# Mutating a nanobody against a bacterial YcfA-like protein

The target was a bacterial YcfA-like protein: MSKWGKLITRICNLSKDLRFDELRKVLESCGYEMNAPRSGSSHYTFRKQGCAPITIPKHEPIKKVYVEMVRQIVESEAENDEDAE

The starting nanobody, numbered sequentially along its chain, was: QVQLVESGGALVQPGGSLRLSCAASGFTFLIFRMRWYRQAPGKEREWVAGITGLKGKTKYEDSVKGRFTISRDDARNTVYLQMNSLKPEDTAVYYCAKIERGYGGSPRYYWGQGTQVTVSS

Co-folded model of the target and the binder:
Amino acid sequence: MSKWGKLITRICNLSKDLRFDELRKVLESCGYEMNAPRSGSSHYTFRKQGCAPITIPKHEPIKKVYVEMVRQIVESEAENDEDAE
Amino acid sequence: QVQLVESGGALVQPGGSLRLSCAASGFTFLIFRMRWYRQAPGKEREWVAGITGLKGKTKYEDSVKGRFTISRDDARNTVYLQMNSLKPEDTAVYYCAKIERGYGGSPRYYWGQGTQVTVSS
């Protein structure tokens, strides 16, 4: 299983050992850009044109709710197929 | 930068077989849906087959069901179209496509340059 395959599997299983940079890499691979937080905040906002922004605190271990947000994005890219016929 | 490079197109006789390949780079291949389209001279580009990311579920246009098989190799970042029992009406330029979510929820398409398949005696 590839390095990306292992990471995606851990996200889809809502693993508790995921790190912020691992979620960042996946979001960026889905076309999101990370914005630096306001002074004094640990919350990073990820933005993609046409999509609602996602805000994730840089606190490890990453809480399950944030892993679940990233899982939904990955599944949306993988399974959202609107073929003509 | 997304790049898709199709290969394997050739001239074959009716009833023959070909396997098309599409080498992908510049994105996390595993996550994204991939499709094959084709365009015959004077016609609009039409969908042929699709495969989802992750689980690899497949769908086919009715005229190719049972003859064509789409597959993916996530370790090689490659999508394939195995074409059996080829007919003259399958003659077209075949395009690989990557699909991702776009502005306003509309999908965004990335295309390869295409590979020519000709089925003729």

Every structure and outcome here reflects how a prediction model saw the interface, and none was measured at the bench.

## CDR1 and its neighbouring loops

Round 1 combined p.Thr28Phe and p.Phe29Val in CDR1 with p.Tyr103Gly in CDR3, and the short version was likely better binding. Thr28 had rested on target Trp4 and hydrogen-bonded to target Ser29. The larger Phe28 spread over the target's helical residues Trp4, Lys25 and Ser29, with a backbone hydrogen bond to that serine. Binder position 29 made no steady contact either way, while Gly103 gave up the tyrosine's packing on target Gln49. The new ring was a plausible source of the gain, though it was never tested alone. All three mutations were carried forward as the current lead.

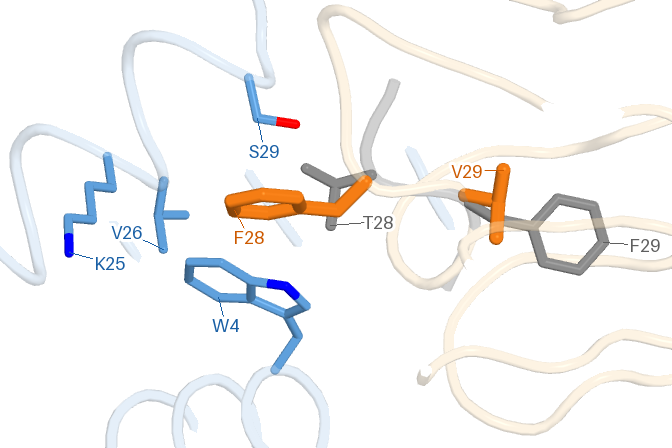
The p.Thr28Phe and p.Phe29Val sites, with old side chains in gray, new ones in orange, and target Trp4, Lys25, Val26 and Ser29 in blue. Here and below, any dashes link polar atoms that lie close in one sampled model; only those that persist from model to model count as bonds in the text.

Round 2 compared p.Ile31Val, p.Leu54Phe and p.Gly103Gln with the current lead, and the computed outcome was strongly negative for binding. Ile31 had nestled among target Ile8, Cys30, Val74 and Glu77, while Leu54 in CDR2 lay on target Val74, Glu75 and Ala78. The variant could not be placed reliably. Shortening one hydrophobic side chain while enlarging another may have spoiled the fit against these helices.

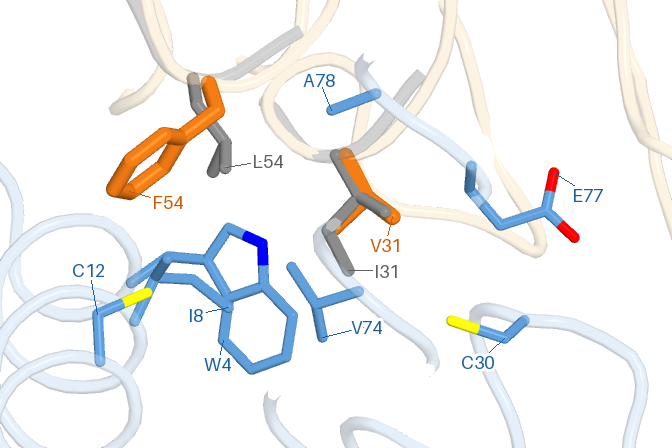
The p.Ile31Val and p.Leu54Phe sites, with target residues including Ile8, Cys30, Val74 and Ala78.

In round 3, p.Phe32Tyr, p.Arg33Tyr and p.Arg101Glu were predicted to compromise affinity severely. Phe32 had packed against target Ser29, Cys30 and Glu77, and Arg33 had only grazed the surface. Arg101 in CDR3 had hydrogen-bonded to target Lys48, Ser76 and Glu77. No trustworthy pose emerged. A charge reversal beside the target's acidic Glu77, Glu79 and Asp81 looked unfavorable, but its effect could not be separated from that of the tyrosines.

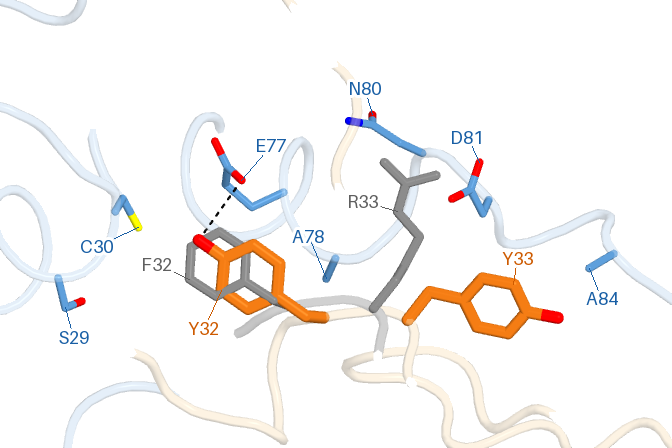
The p.Arg33Tyr and p.Phe32Tyr sites, with target residues including Ser29, Cys30, Glu77 and Asp81.

## CDR3, CDR2 and the acidic stretch

Round 4 tried p.Pro107Asn alone in CDR3, and in short, binding likely improved. Proline had made no steady contact, whereas the asparagine hydrogen-bonded to Asp81 in a target loop. Binder Arg33 also gained packing on target Ala78, and Arg101 gained a hydrogen bond to the backbone of target Glu79. An amide suits a carboxylate partner, although freeing the backbone from proline could also have helped. This variant became the current lead.

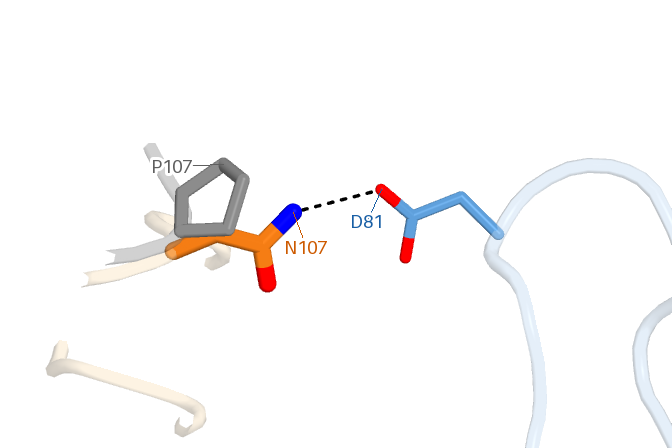
The p.Pro107Asn site with target Asp81.

Round 5 set p.Gly53Ile, p.Leu54Thr and p.Arg101Thr against that new lead, with a computed result far worse for binding. Gly53 had shared a main-chain hydrogen bond with target Ala78, Leu54 had covered the same helix, and Arg101 had a salt bridge to target Asp81 alongside its hydrogen bonds. Without a dependable pose, I could only suspect crowding at binder position 53 and the loss of hydrophobic and charged contacts.

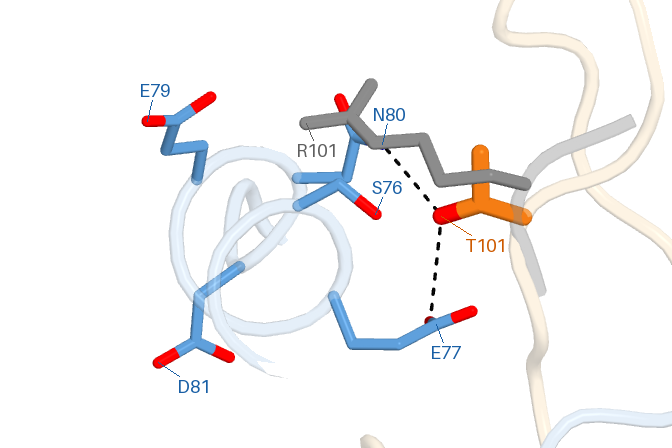
The p.Arg101Thr site with target Ser76, Glu77, Glu79, Asn80 and Asp81.

## Binder position 32 against the helices

In round 6, the p.Phe32Lys mutation was predicted to weaken affinity greatly. It replaced the ring lying on target Ser29, Cys30 and Glu77 with a flexible, charged chain, and the nanobody no longer settled convincingly on the target. Any attraction to that glutamate apparently failed to repay the lost packing.

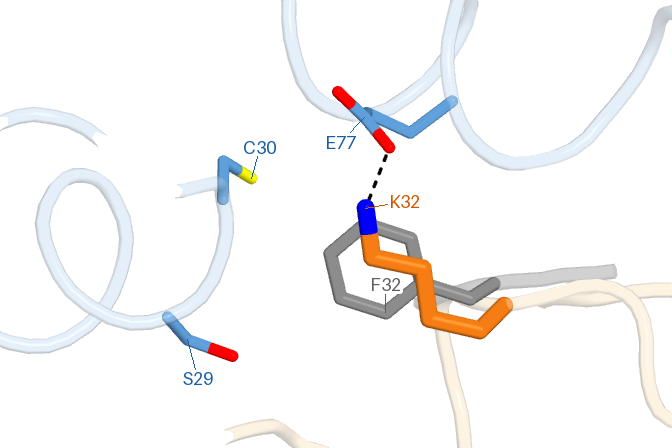
The p.Phe32Lys site with target Ser29, Cys30 and Glu77.

Round 7 isolated p.Phe32Tyr, and the short version was likely much worse binding. Tyrosine still leaned on target Glu77 and now hydrogen-bonded to the backbone of target Ser29 and Cys30. However, Phe28 lost its backbone bond to target Ser29, and Arg101 lost both its backbone bond to target Lys48 and its packing on target Glu77. I inferred that this site preferred a nonpolar ring, and that accommodating even a hydroxyl disturbed the neighbours.

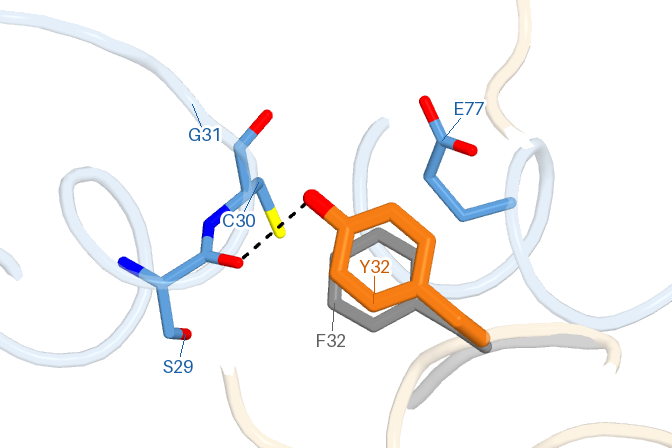
The p.Phe32Tyr site with target Ser29, Cys30, Gly31 and Glu77.

## Along CDR2 and CDR3

Round 8 compared p.Lys57Gly in CDR2 with the current lead, and the computed outcome was flat for binding. Neither residue touched the target steadily. The links from binder Arg33 and Asn107 to target Asp81 disappeared without evident cost, suggesting that they were dispensable. The mutation was not kept.

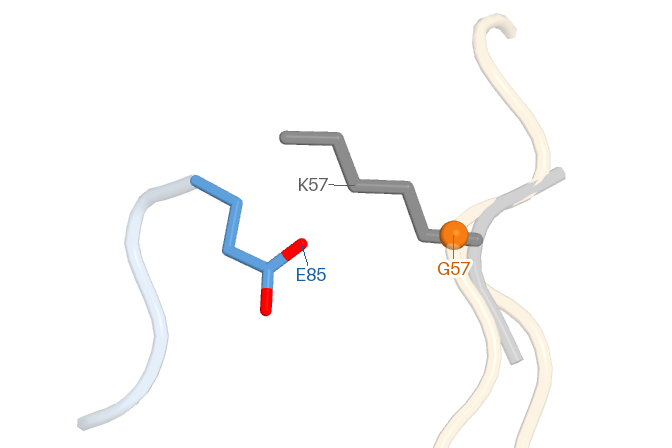
The p.Lys57Gly site with target Glu85.

In round 9, the CDR3 mutations p.Gly102Leu, p.Gly104Pro and p.Asn107Tyr lowered predicted affinity. Leu102 merely brushed the target loop around Gly50, and Pro104 found no lasting partner. Tyr107 traded the hydrogen bond to target Asp81 for a glancing contact with target Glu79, while binder Arg33 and Arg101 also lost interactions. Replacing flexible glycines and adding bulk may have reshaped CDR3 with little in return.

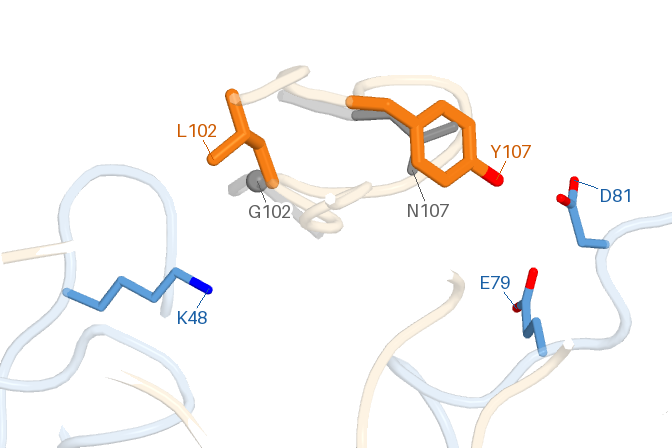
The p.Asn107Tyr and p.Gly102Leu sites with target Lys48, Glu79 and Asp81.

## CDR1 and its flanks

Round 10 brought together p.Phe28Leu, p.Ile31Leu and p.Lys55Arg, and the upshot was likely far poorer binding. Leu28 retained only target Trp4. Leu31 retained only target Ile8, losing its other packing and the main-chain bond to target Ala78. In CDR2, Arg55 skimmed target Glu79, where lysine had made no steady contact. Leucine and isoleucine are isomers, so shape may have mattered beyond hydrophobicity, though the blame could have been shared.

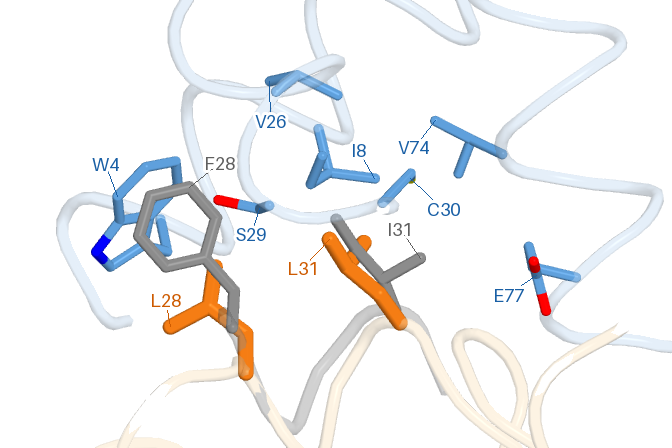
The p.Ile31Leu and p.Phe28Leu sites, with target residues including Trp4, Ile8, Ser29 and Val74.

Round 11 weighed p.Gly26Lys, p.Arg35Leu and p.Lys57His against the current lead, and computed binding was about level. Lys26, like the glycine, hardly reached target Ser29, and His57 stayed out of steady contact. Leu35 surrendered the arginine's hydrogen bond to target Asn80, and binder Arg33 shed some contacts. Arg101 and Asn107 both picked up target Asn80, perhaps compensating. The lead was unchanged.

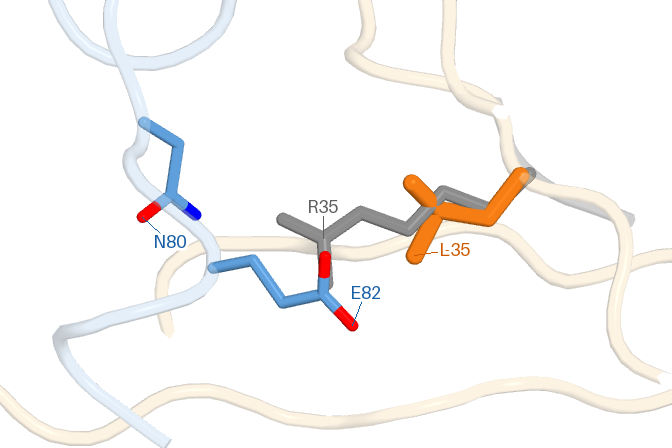
The p.Arg35Leu site with target Asn80 and Glu82.

## Binder position 100 and target Lys48

In round 12, p.Gly26Thr, p.Gly53Ile and p.Glu100Tyr were predicted to cut affinity sharply. Glu100 in CDR3 had formed a salt bridge with target Lys48, whereas the neutral tyrosine only packed there and on target Cys30 and Gly31. Ile53 lost the main-chain bond to target Ala78, and Thr26 made no stable contact. The nanobody shifted, pulling Phe28 off target Trp4 and Leu30 off target Ile8. Either the missing charge pair or the bulk replacing Gly53 could have displaced it.

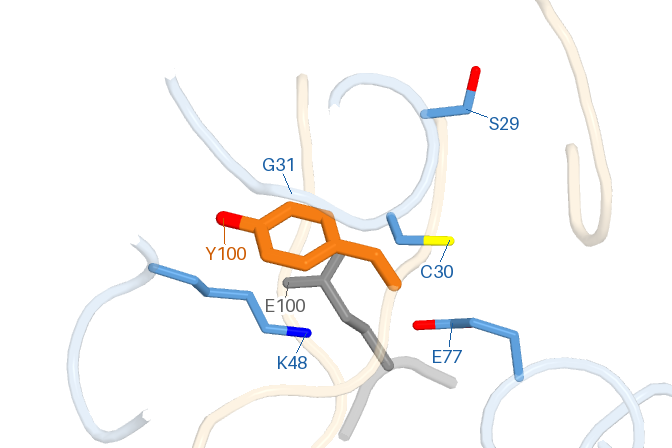
The p.Glu100Tyr site, with target residues including Cys30, Gly31 and Lys48.

Round 13 tested p.Phe27His, p.Glu100Thr and p.Asn107Trp, and in brief, binding was likely much weaker. Thr100 touched target Cys30 instead of pairing with target Lys48. Trp107 exchanged the bond to target Asp81 for packing on target Asn80, Asp83 and Ala84, and His27 reached target Lys25. Again the pose moved, and binder Phe28 and Leu30 lost their hydrophobic partners. Both shifted variants lacked Glu100, which suggested, without proving, that its salt bridge helped orient the nanobody.

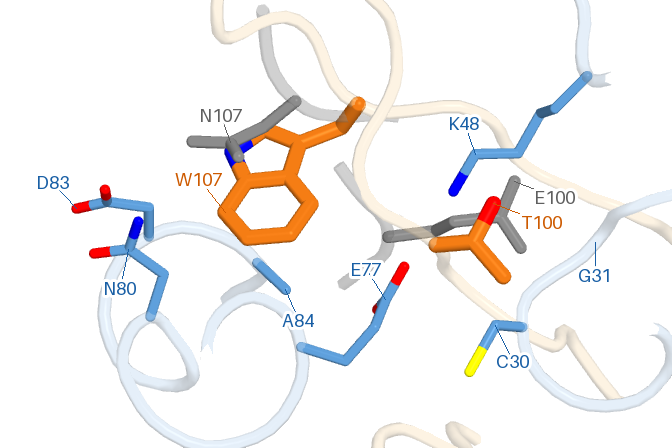
The p.Glu100Thr and p.Asn107Trp sites, with target residues including Cys30, Lys48, Asn80 and Asp83.

## The helical face and the adjoining loops

Round 14 compared p.Phe32His, p.Leu54Met and p.Gly103Leu with the current lead, and the computed effect on binding was heavily negative. His32 hydrogen-bonded to target Ser29, Met54 left the target's Val74 helix for target Ile8, and Leu103 met target Gly50. Meanwhile, binder Ile31 lost its packing on target Cys30 and Glu77 and its bond to target Ala78. As with tyrosine, new polar contacts at binder position 32 came with losses nearby, although here the other mutations may have contributed.

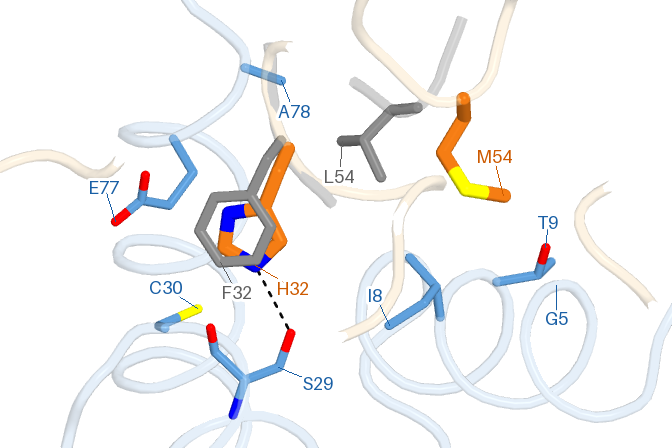
The p.Phe32His and p.Leu54Met sites, with target residues including Ile8, Ser29, Cys30 and Glu77.

In round 15, the CDR1 mutations p.Phe27Gln, p.Phe28Met and p.Ile31Glu badly compromised modelled affinity. No reliable arrangement was found. Phe27 had scarcely touched the target, but Phe28 had covered target Trp4, and Ile31 had sat against target Ile8, Cys30 and Val74. Burying a carboxylate in those nonpolar surroundings seemed the likeliest problem.

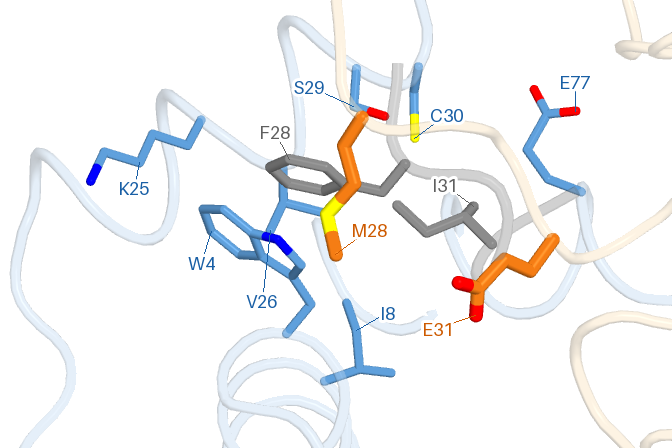
The p.Ile31Glu and p.Phe28Met sites, with the variant laid onto the earlier design's pose beside target residues including Trp4, Ile8 and Cys30.

Round 16 tried p.Gly104Leu in CDR3, and the short version was likely no change in binding. Glycine had just grazed target Gly50, and leucine made no steady contact. As in round 8, binder Arg33 and Asn107 let go of target Asp81 without apparent penalty. The lead kept its glycine.

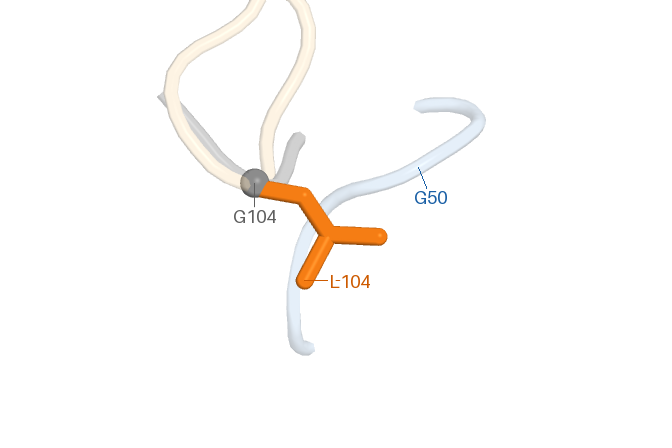
The p.Gly104Leu site with target Gly50.

Round 17 set p.Phe32Pro, p.Lys57Ser and p.Asn107Asp against the current lead, and computed binding fell steeply. There was no credible pose to inspect. Proline removed the ring that had rested on target Ser29, Cys30 and Glu77 and may have distorted CDR1, while Asp107 probably faced repulsion from target Asp81. Ser57 was a weaker suspect, since that position had tolerated other residues.

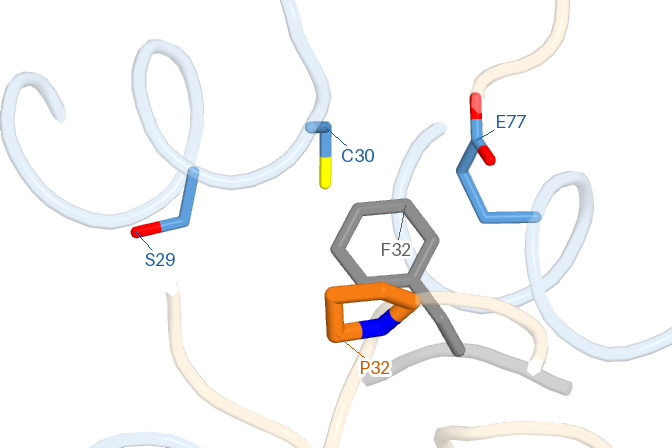
The p.Phe32Pro site with target Ser29, Cys30 and Glu77.

## The interface as a whole

The best design came from round 4 and carried p.Thr28Phe, p.Phe29Val, p.Tyr103Gly and p.Pro107Asn. It was predicted to bind far better than the starting nanobody, with a confidently modelled interface.

Its sequence was: QVQLVESGGALVQPGGSLRLSCAASGFFVLIFRMRWYRQAPGKEREWVAGITGLKGKTKYEDSVKGRFTISRDDARNTVYLQMNSLKPEDTAVYYCAKIERGGGGSNRYYWGQGTQVTVSS

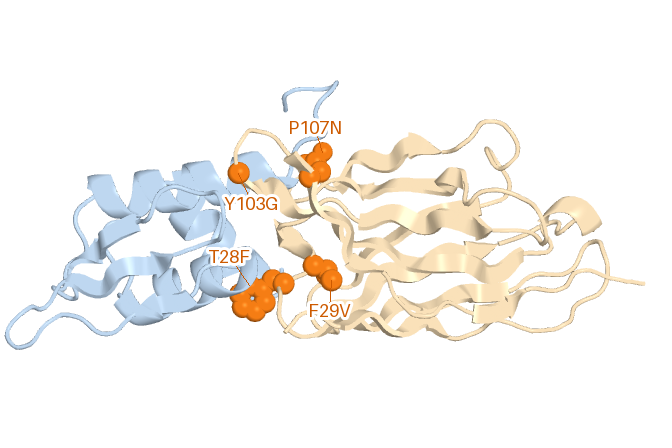
The whole final complex, with the target in pale blue, the binder in pale orange, and side chains that differ from the start as orange spheres.

The predictions favored a closely fitted hydrophobic surface against the target's helices. On the binder, that meant an aromatic ring at 28, isoleucine at 31 and phenylalanine at 32, supported by leucines at 30 and 54, with Gly53 allowing a close backbone approach to target Ala78. Around this core, they favored an acidic residue at 100 for target Lys48, and arginine at 101 and a small neutral amide at 107 for the acidic stretch, which binder Arg33 also contacted. Among these positions, only 32 and 107 were tested by single mutations.

The predictions argued against polar or charged replacements in the CDR1 core, bulk at binder position 53, and acidic side chains facing the target's own acids. Binder positions 35 and 57 looked more forgiving, and 104 accepted leucine. Extra hydrogen bonds brought no predicted benefit when the core contacts loosened around them.